Mutating a minibinder against an Acidobacteriota DUF3592 domain-containing protein

The starting design is an 86-residue minibinder that pairs a strand with a strand of its target, a DUF3592 domain-containing protein from Acidobacteriota, while two helices rest against the neighboring surface. Every structure and outcome here is computed, not measured.

Target: MGIFDRLFKAQKPVDSRRERLLAIGRITDGVIIELKKGENSDIVAVYHYTLNGVEFESAEVLTEAQKNAGISYAPGSSVAIRYDPKNQVNSIIE

Starting design: DEKEKISEELMEEFMKLVQEAAKEAKKKGGKFRITIIPNDDLSFAEQARLMYENIKEQIPEFFDGKERKEFLKKFEEIIKELEKAQ

This is the structural model for those sequences.
């Protein structure tokens, strides 16, 4: 049971952070590093992206649409990352 | 809320300082990696504190003692202001 599992439980009922980042976040390229099983058939994706020479590693519970897209979110896949330019650790996988 | 706006501005300033440190590290062939999961339950001060713990172990690899002390002091000053604003 990893720290990632506990931190993501609060996001599922209302994901206003994700909606905000989709609306106003900037886009950069990232890569999926690993997929992990979470609770209730959730899939947690660990991902990397680099901004201005700083490499970020983070994780997000995939949405149902993302899980159904399959190979697009497999380890090694390139993905679009939306992030807050004022707080660049605040990001999601698009 | 004025405190939320101040906290956002301070976090942006924090991230610019991280970028400045990363630019100096790149001159020496290095890079910083920050591992953190964004979480609405953490304040900006708490997030900055976690990021700082991530990167302060990396700073001695790229900076001499004076630059190192200056960067660490600037990080601490911003985190202190974030803690006051929350």
């Amino acid at each position: 049971m990893g720290i990632f599992d506990r931190l993501f439980k609060a996001q599922k009922p209302v994901d206003s952070r994700r909606e905000r980042l989709l609306a106003i976040g900037r886009i950069t390229d990232g890569v999926i590093i690993e997929l992990k099983k979470g609770e209730n058939s959730d899939i947690v994706a660990v991902y990397h992206y680099t901004l201005n020479g700083v490499e970020f590693e983070s994780a997000e519970v995939l949405t149902e649409a993302q899980k159904n897209a399959g190979i697009s979110y497999a380890p090694g896949s390139s993905v679009a990352i939306r992030y807050d330019p004022k707080n660049q650790v605040n990001s999601i996988i698009e | 809320d004025e405190k939320e706006k101040i906290s956002e501005e301070l976090m942006e300033e924090f991230m610019k300082l991280v970028q400045e440190a990363a630019k100096e590290a790149k001159k020496k062939g290095g890079k910083f990696r920050i591992t953190i999961i964004p979480n609405d339950d953490l304040s900006f001060a708490e997030q900055a504190r976690l990021m700082y713990e991530n990167i302060k172990e990396q700073i001695p690899e790229f900076f001499d003692g004076k630059e190192r002390k200056e960067f660490l002091k600037k990080f601490e000053e911003i985190i202190k202001e974030l803690e006051k604003a929350q």

Binder residues 32, 34 and 36 form backbone hydrogen bonds with target Glu55 and Glu57. The first helix covers target Val54 and Phe56, and the second meets target Asn87 and Val89. Below, residues belong to the binder unless marked as the target's. Each mutant is made from, and compared with, the reference, meaning the best design so far.

Q: Glu12 grazes target Lys86, and Ile36 lies against target Val89. What happens with glutamine in place of Glu12 and leucine in place of Ile36?

A: The mutant ranks higher and becomes the reference. Leu36 keeps the same contacts, Gln12 has no steady partner, and Glu8 gains a salt bridge to target Lys86, which may help.

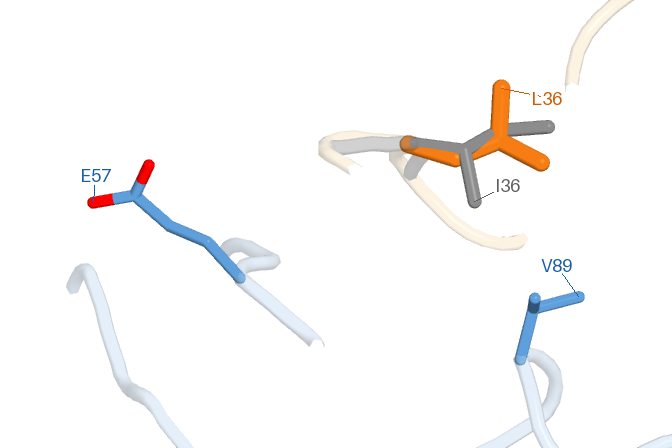
Leucine (orange) in place of Ile36 (gray), with target Glu57 and Val89 (blue). Each close-up shows one of several predicted models, with close polar atoms joined by dashes; the text goes by what most predictions agree on, which may be fewer bonds.

Q: Met15 contacts target Phe56, Pro38 target Arg17 and Asn90, and Phe44 target Asn87. What about isoleucine in place of Met15, glutamate in place of Pro38 and leucine in place of Phe44?

A: The calculation strongly disfavors this and finds no reliable pose. Altered hydrophobic packing or a partly buried charge could be responsible.

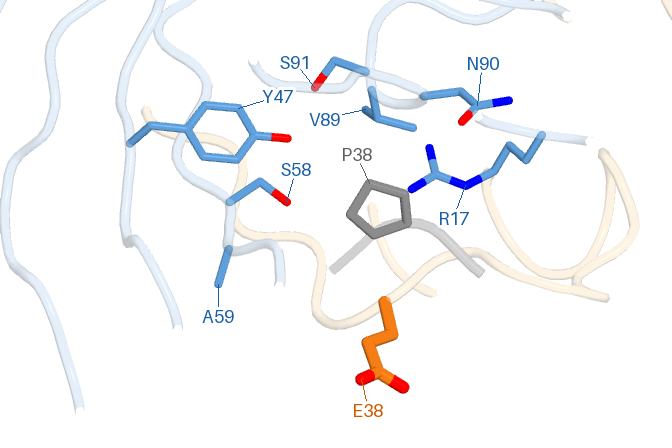
Glutamate in place of Pro38, overlaid on the reference pose, with target Arg17, Val89 and Asn90.

Q: Pro38 meets target Arg17 and Asn90, Gln47 hydrogen-bonds to target Asn87, and Arg49 has no steady contact. How do valine in place of Pro38, methionine in place of Gln47 and lysine in place of Arg49 fare?

A: They score above the reference and are carried forward. Val38 adds a backbone hydrogen bond to target Arg17 and contact with target Val89, plausibly outweighing the bond lost at position 47.

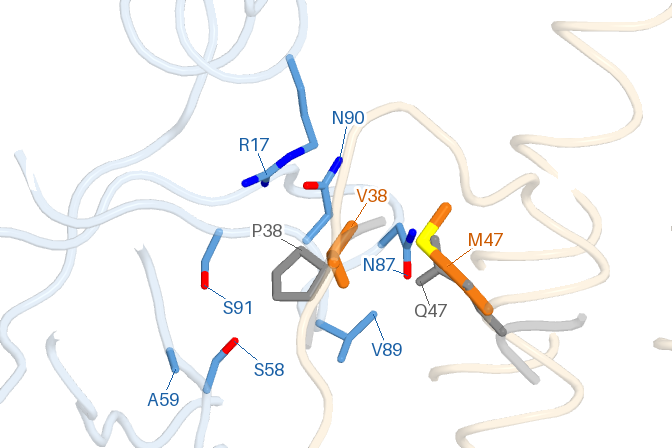
Valine in place of Pro38 and methionine in place of Gln47, with target Arg17, Asn87 and Val89.

Q: Gln12 now contacts target Lys86, and Arg33 forms salt bridges with target Glu55 and Glu57. What follows from glycine in place of Gln12 and lysine in place of Arg33?

A: The ranking hardly moves, so the reference stays. Gly12 only brushes target Lys86, while Lys33 still pairs with target Glu57, which may suffice.

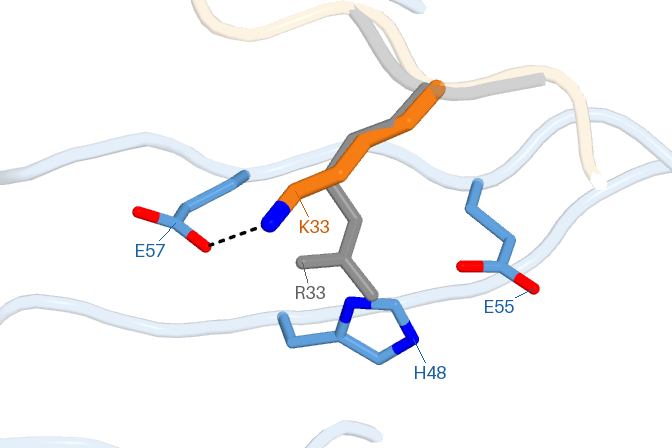
Lysine in place of Arg33, with target Glu55 and Glu57.

Q: Lys23 has no steady contact, Phe32 bonds through its backbone to target Glu55, and Asn39 grazes target Arg17. What of glutamine in place of Lys23, leucine in place of Phe32 and serine in place of Asn39?

A: The combination is computed to be favorable and becomes the reference. The contacts are unchanged and do not explain the gain.

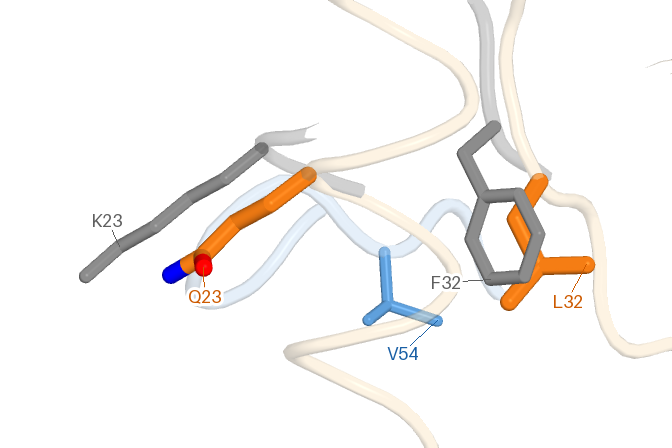
Leucine in place of Phe32 and glutamine in place of Lys23, with target Val54.

Q: Gln19, Ala22 and Thr35 rest on target Asn52, Val54 and Glu57, respectively. What happens with alanine in place of Gln19, glycine in place of Ala22 and valine in place of Thr35?

A: The mutant scores about level and is not kept. Positions 19 and 22 loosen their contacts, but Leu32 reaches target Val54, perhaps compensating.

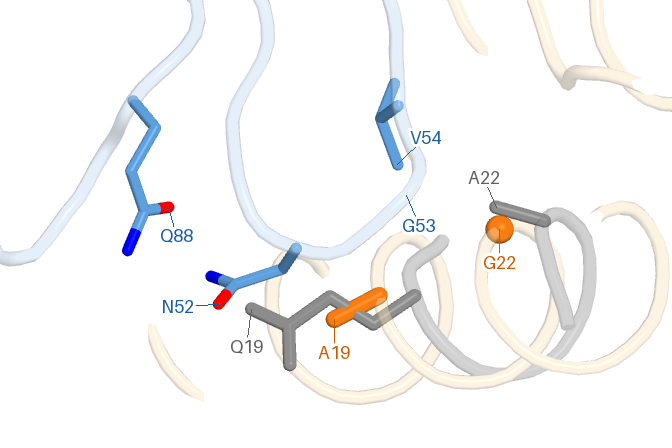
Alanine in place of Gln19 and glycine in place of Ala22, with target Asn52 and Val54.

Q: Met11 lies against target Asn87, and Gln12 against target Lys86. How do arginine in place of Met11 and alanine in place of Gln12 fare?

A: They are expected to reduce affinity. Both contacts disappear, and Met15 leaves target Phe56 and Gln88, suggesting a less well seated helix.

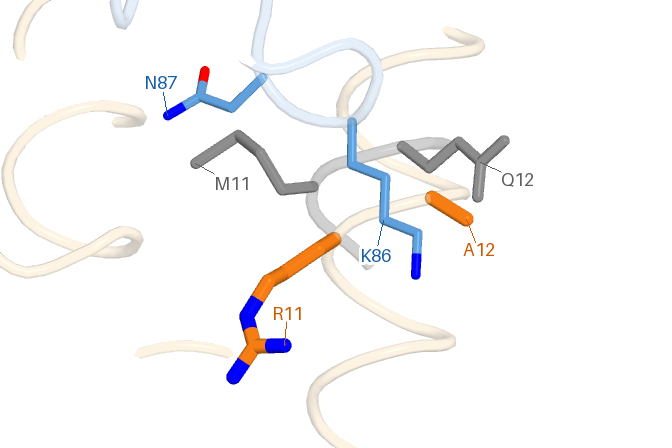
Arginine in place of Met11 and alanine in place of Gln12, with target Lys86 and Asn87.

Q: Gln12 meets target Lys86, Leu32 target Glu55, and Val38 target Arg17, Val89 and Asn90. What about glutamate in place of Gln12, phenylalanine in place of Leu32 and proline in place of Val38?

A: These reversions rank lower. Proline, which lacks a backbone NH, loses the hydrogen bond to target Arg17 and the contact with target Val89. That may contribute, though the mutation is not tested alone.

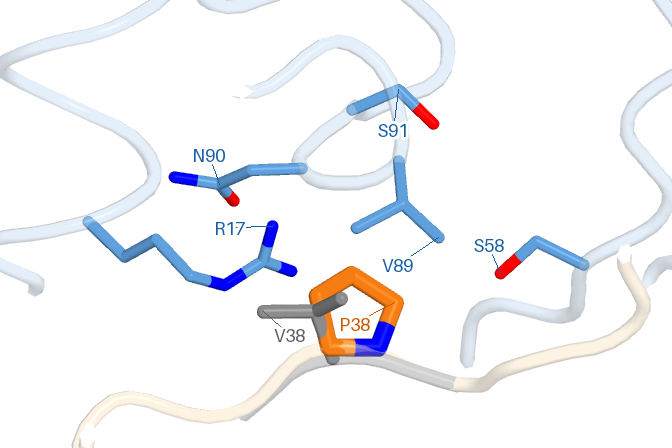
Proline in place of Val38, with target Arg17, Val89 and Asn90.

Q: Leu32 pairs with target Glu55, Arg33 bridges target Glu55 and Glu57, and Leu50 has no steady target contact. What follows from histidine in place of both Leu32 and Arg33, and glutamate in place of Leu50?

A: The mutant scores far below the reference, with no dependable pose. Mostly neutral histidine may forfeit the salt bridges, and Glu50 could destabilize the binder's fold.

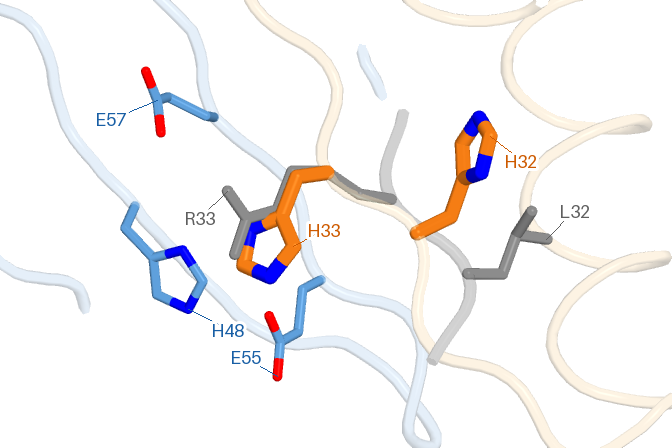
Histidine in place of Leu32 and Arg33, with target Glu55 and Glu57.

Q: Ala22 touches target Val54, and Arg33 target Glu55 and Glu57. What of glycine in place of Ala22 and lysine in place of Arg33?

A: The calculation is roughly indifferent, and the reference stands. Lys33 makes no salt bridge here, but a new backbone bond from Leu32 to target Gly53 may offset that.

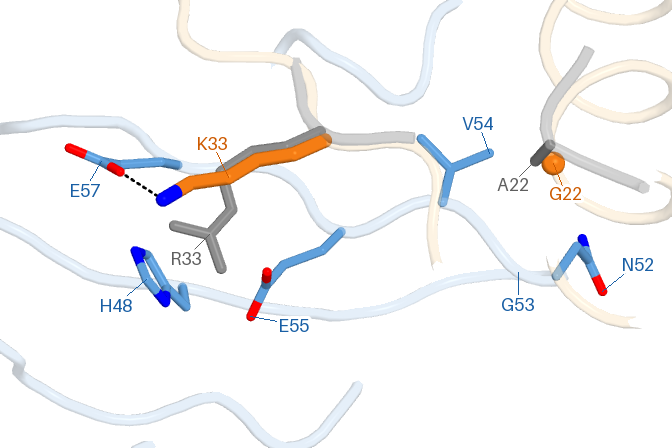
Lysine in place of Arg33 and glycine in place of Ala22, with target Val54, Glu55 and Glu57.

Q: Lys31 forms a salt bridge with target Glu55, Ile34 contacts target Phe56, and Ser39 brushes target Arg17. How do isoleucine in place of Lys31, valine in place of Ile34 and proline in place of Ser39 fare?

A: They rank far lower. Val34 keeps the strand paired, but the salt bridge goes, and Val38 and Asp40 lose contacts with target Arg17. Both the missing charge and a stiffened loop may matter.

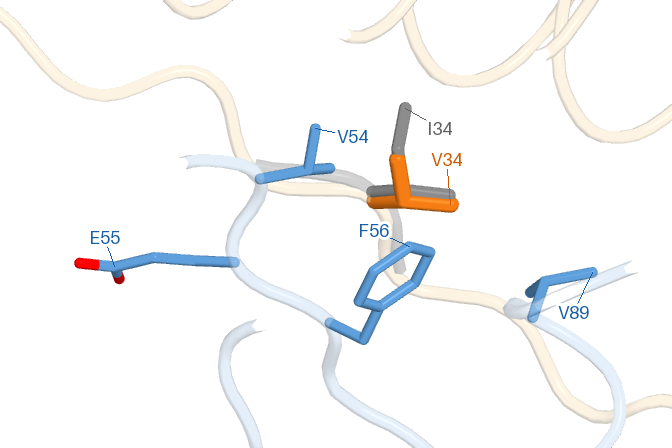
Valine in place of Ile34, with target Val54 and Phe56.

Q: Gln19 meets target Asn52, Leu36 meets target Val89, and Asp40 hydrogen-bonds to target Ser16 and Arg17. What happens with serine in place of Gln19, methionine in place of Leu36 and serine in place of Asp40?

A: This is computed to be very unfavorable. Met36 preserves its contacts, but Ser19 makes only light ones and Ser40 loses the hydrogen bonds, possibly freeing the loop.

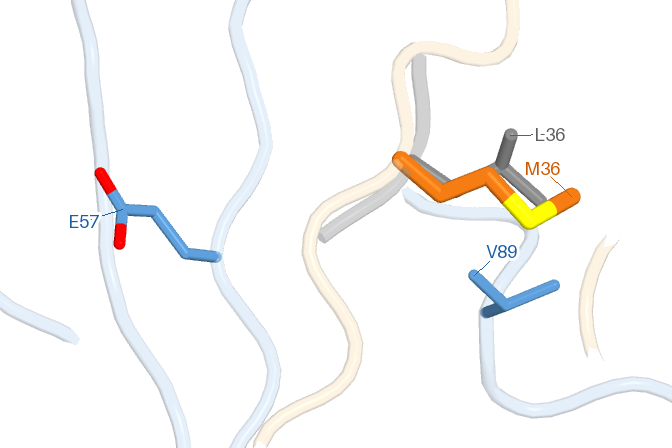
Methionine in place of Leu36, with target Glu57 and Val89.

Q: Val18, Leu32 and Leu36 contact target Val54, Glu55 and Val89, respectively. What about leucine in place of Val18, methionine in place of Leu32 and phenylalanine in place of Leu36?

A: Predicted affinity falls sharply. These contacts persist, but Glu8 loses its bridge to target Arg20, and Asp40 its bond to target Arg17. Extra bulk may shift the binder.

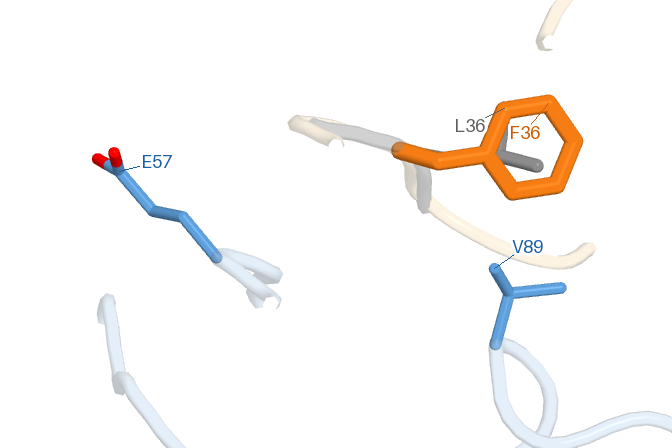
Phenylalanine in place of Leu36, with target Glu57 and Val89.

Q: Ala22 rests on target Val54, and Ile37 on target Ala59. What follows from glycine in place of Ala22 and valine in place of Ile37?

A: The mutant roughly ties and is not adopted. Val37 still reaches target Ala59, so a smaller branched side chain seems adequate.

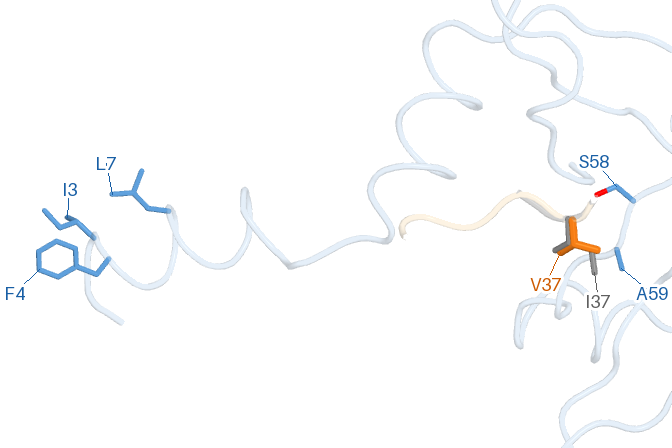
Valine in place of Ile37, with target Phe4, Leu7 and Ala59.

Q: Ala22 meets target Val54, Arg33 target Glu55 and Glu57, and Ile37 target Ala59. What of leucine in place of both Ala22 and Ile37, with lysine in place of Arg33?

A: The set is heavily disfavored by the calculation. Leu22 presses on target Gly53 and Val54, while Met15 and Gln19 lose target Phe56 and Asn52, respectively. The larger residue may prop the helix away, though the other mutations could contribute.

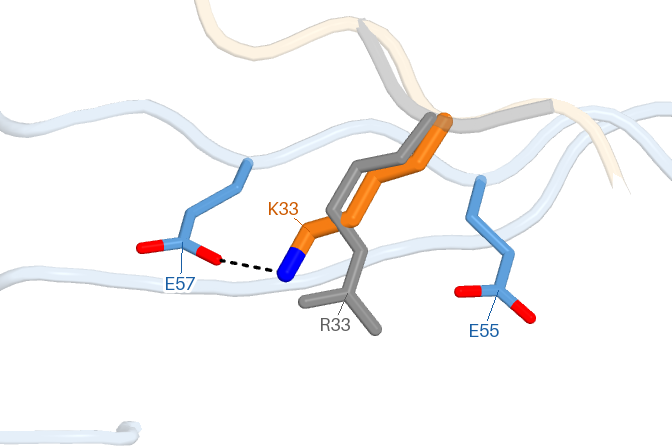
Lysine in place of Arg33, with target Glu55 and Glu57.

Q: Leu32 pairs with target Glu55, Ile37 contacts target Ala59, and Met47 grazes target Asn87 and Val89. How does valine in place of both Leu32 and Met47 fare, with glutamine in place of Ile37?

A: The mutant scores below the reference. Gln37 hydrogen-bonds to the backbone of target Ala59, but Met11 and Gln12 lose their packing. The new bond may not repay the cost of burying a polar group.

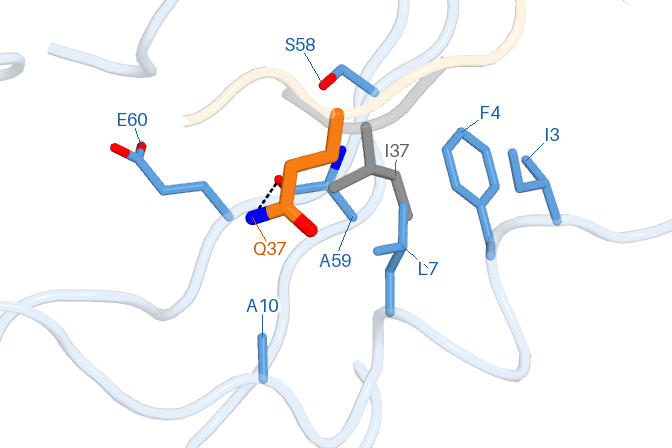
Glutamine in place of Ile37, with target Phe4, Leu7 and Ala59.

The best design is the fifth mutant, which carries Gln12, Gln23, Leu32, Leu36, Val38, Ser39, Met47 and Lys49 and ranks far above the start.

Final design: DEKEKISEELMQEFMKLVQEAAQEAKKKGGKLRITLIVSDDLSFAEMAKLMYENIKEQIPEFFDGKERKEFLKKFEEIIKELEKAQ

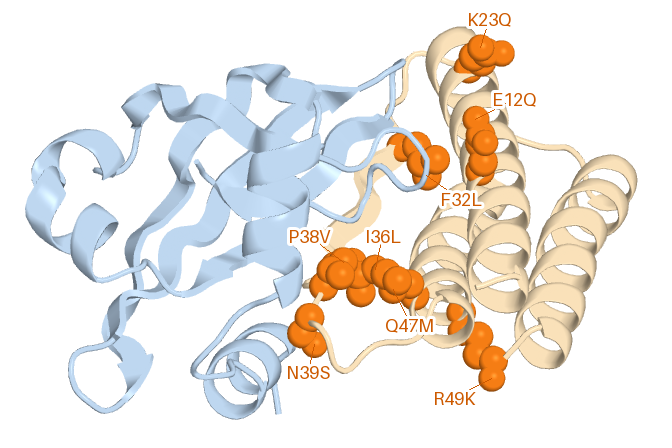
The final complex, with the target pale blue, the binder pale orange and side chains that differ from the start as orange spheres.

The predictions favor a binder strand paired with target Glu55 and Glu57, with positive side chains at 31 and 33 and aliphatic ones at 32, 34 and 36. In the following loop they favor isoleucine or valine at 37, Val38 against target Arg17 and Val89, and Asp40 bonding to target Ser16 and Arg17. On the first helix they favor Met11, Met15 and Val18 against target Asn87, Phe56 and Val54, and a small residue at 22.

Because the mutations come in groups, these preferences are inferences. The disfavored combinations suggest avoiding extra bulk at 18, 22 or 36, new charges at 11, 38 or 50, proline at 38 or 39, and the loss of Lys31 or Asp40.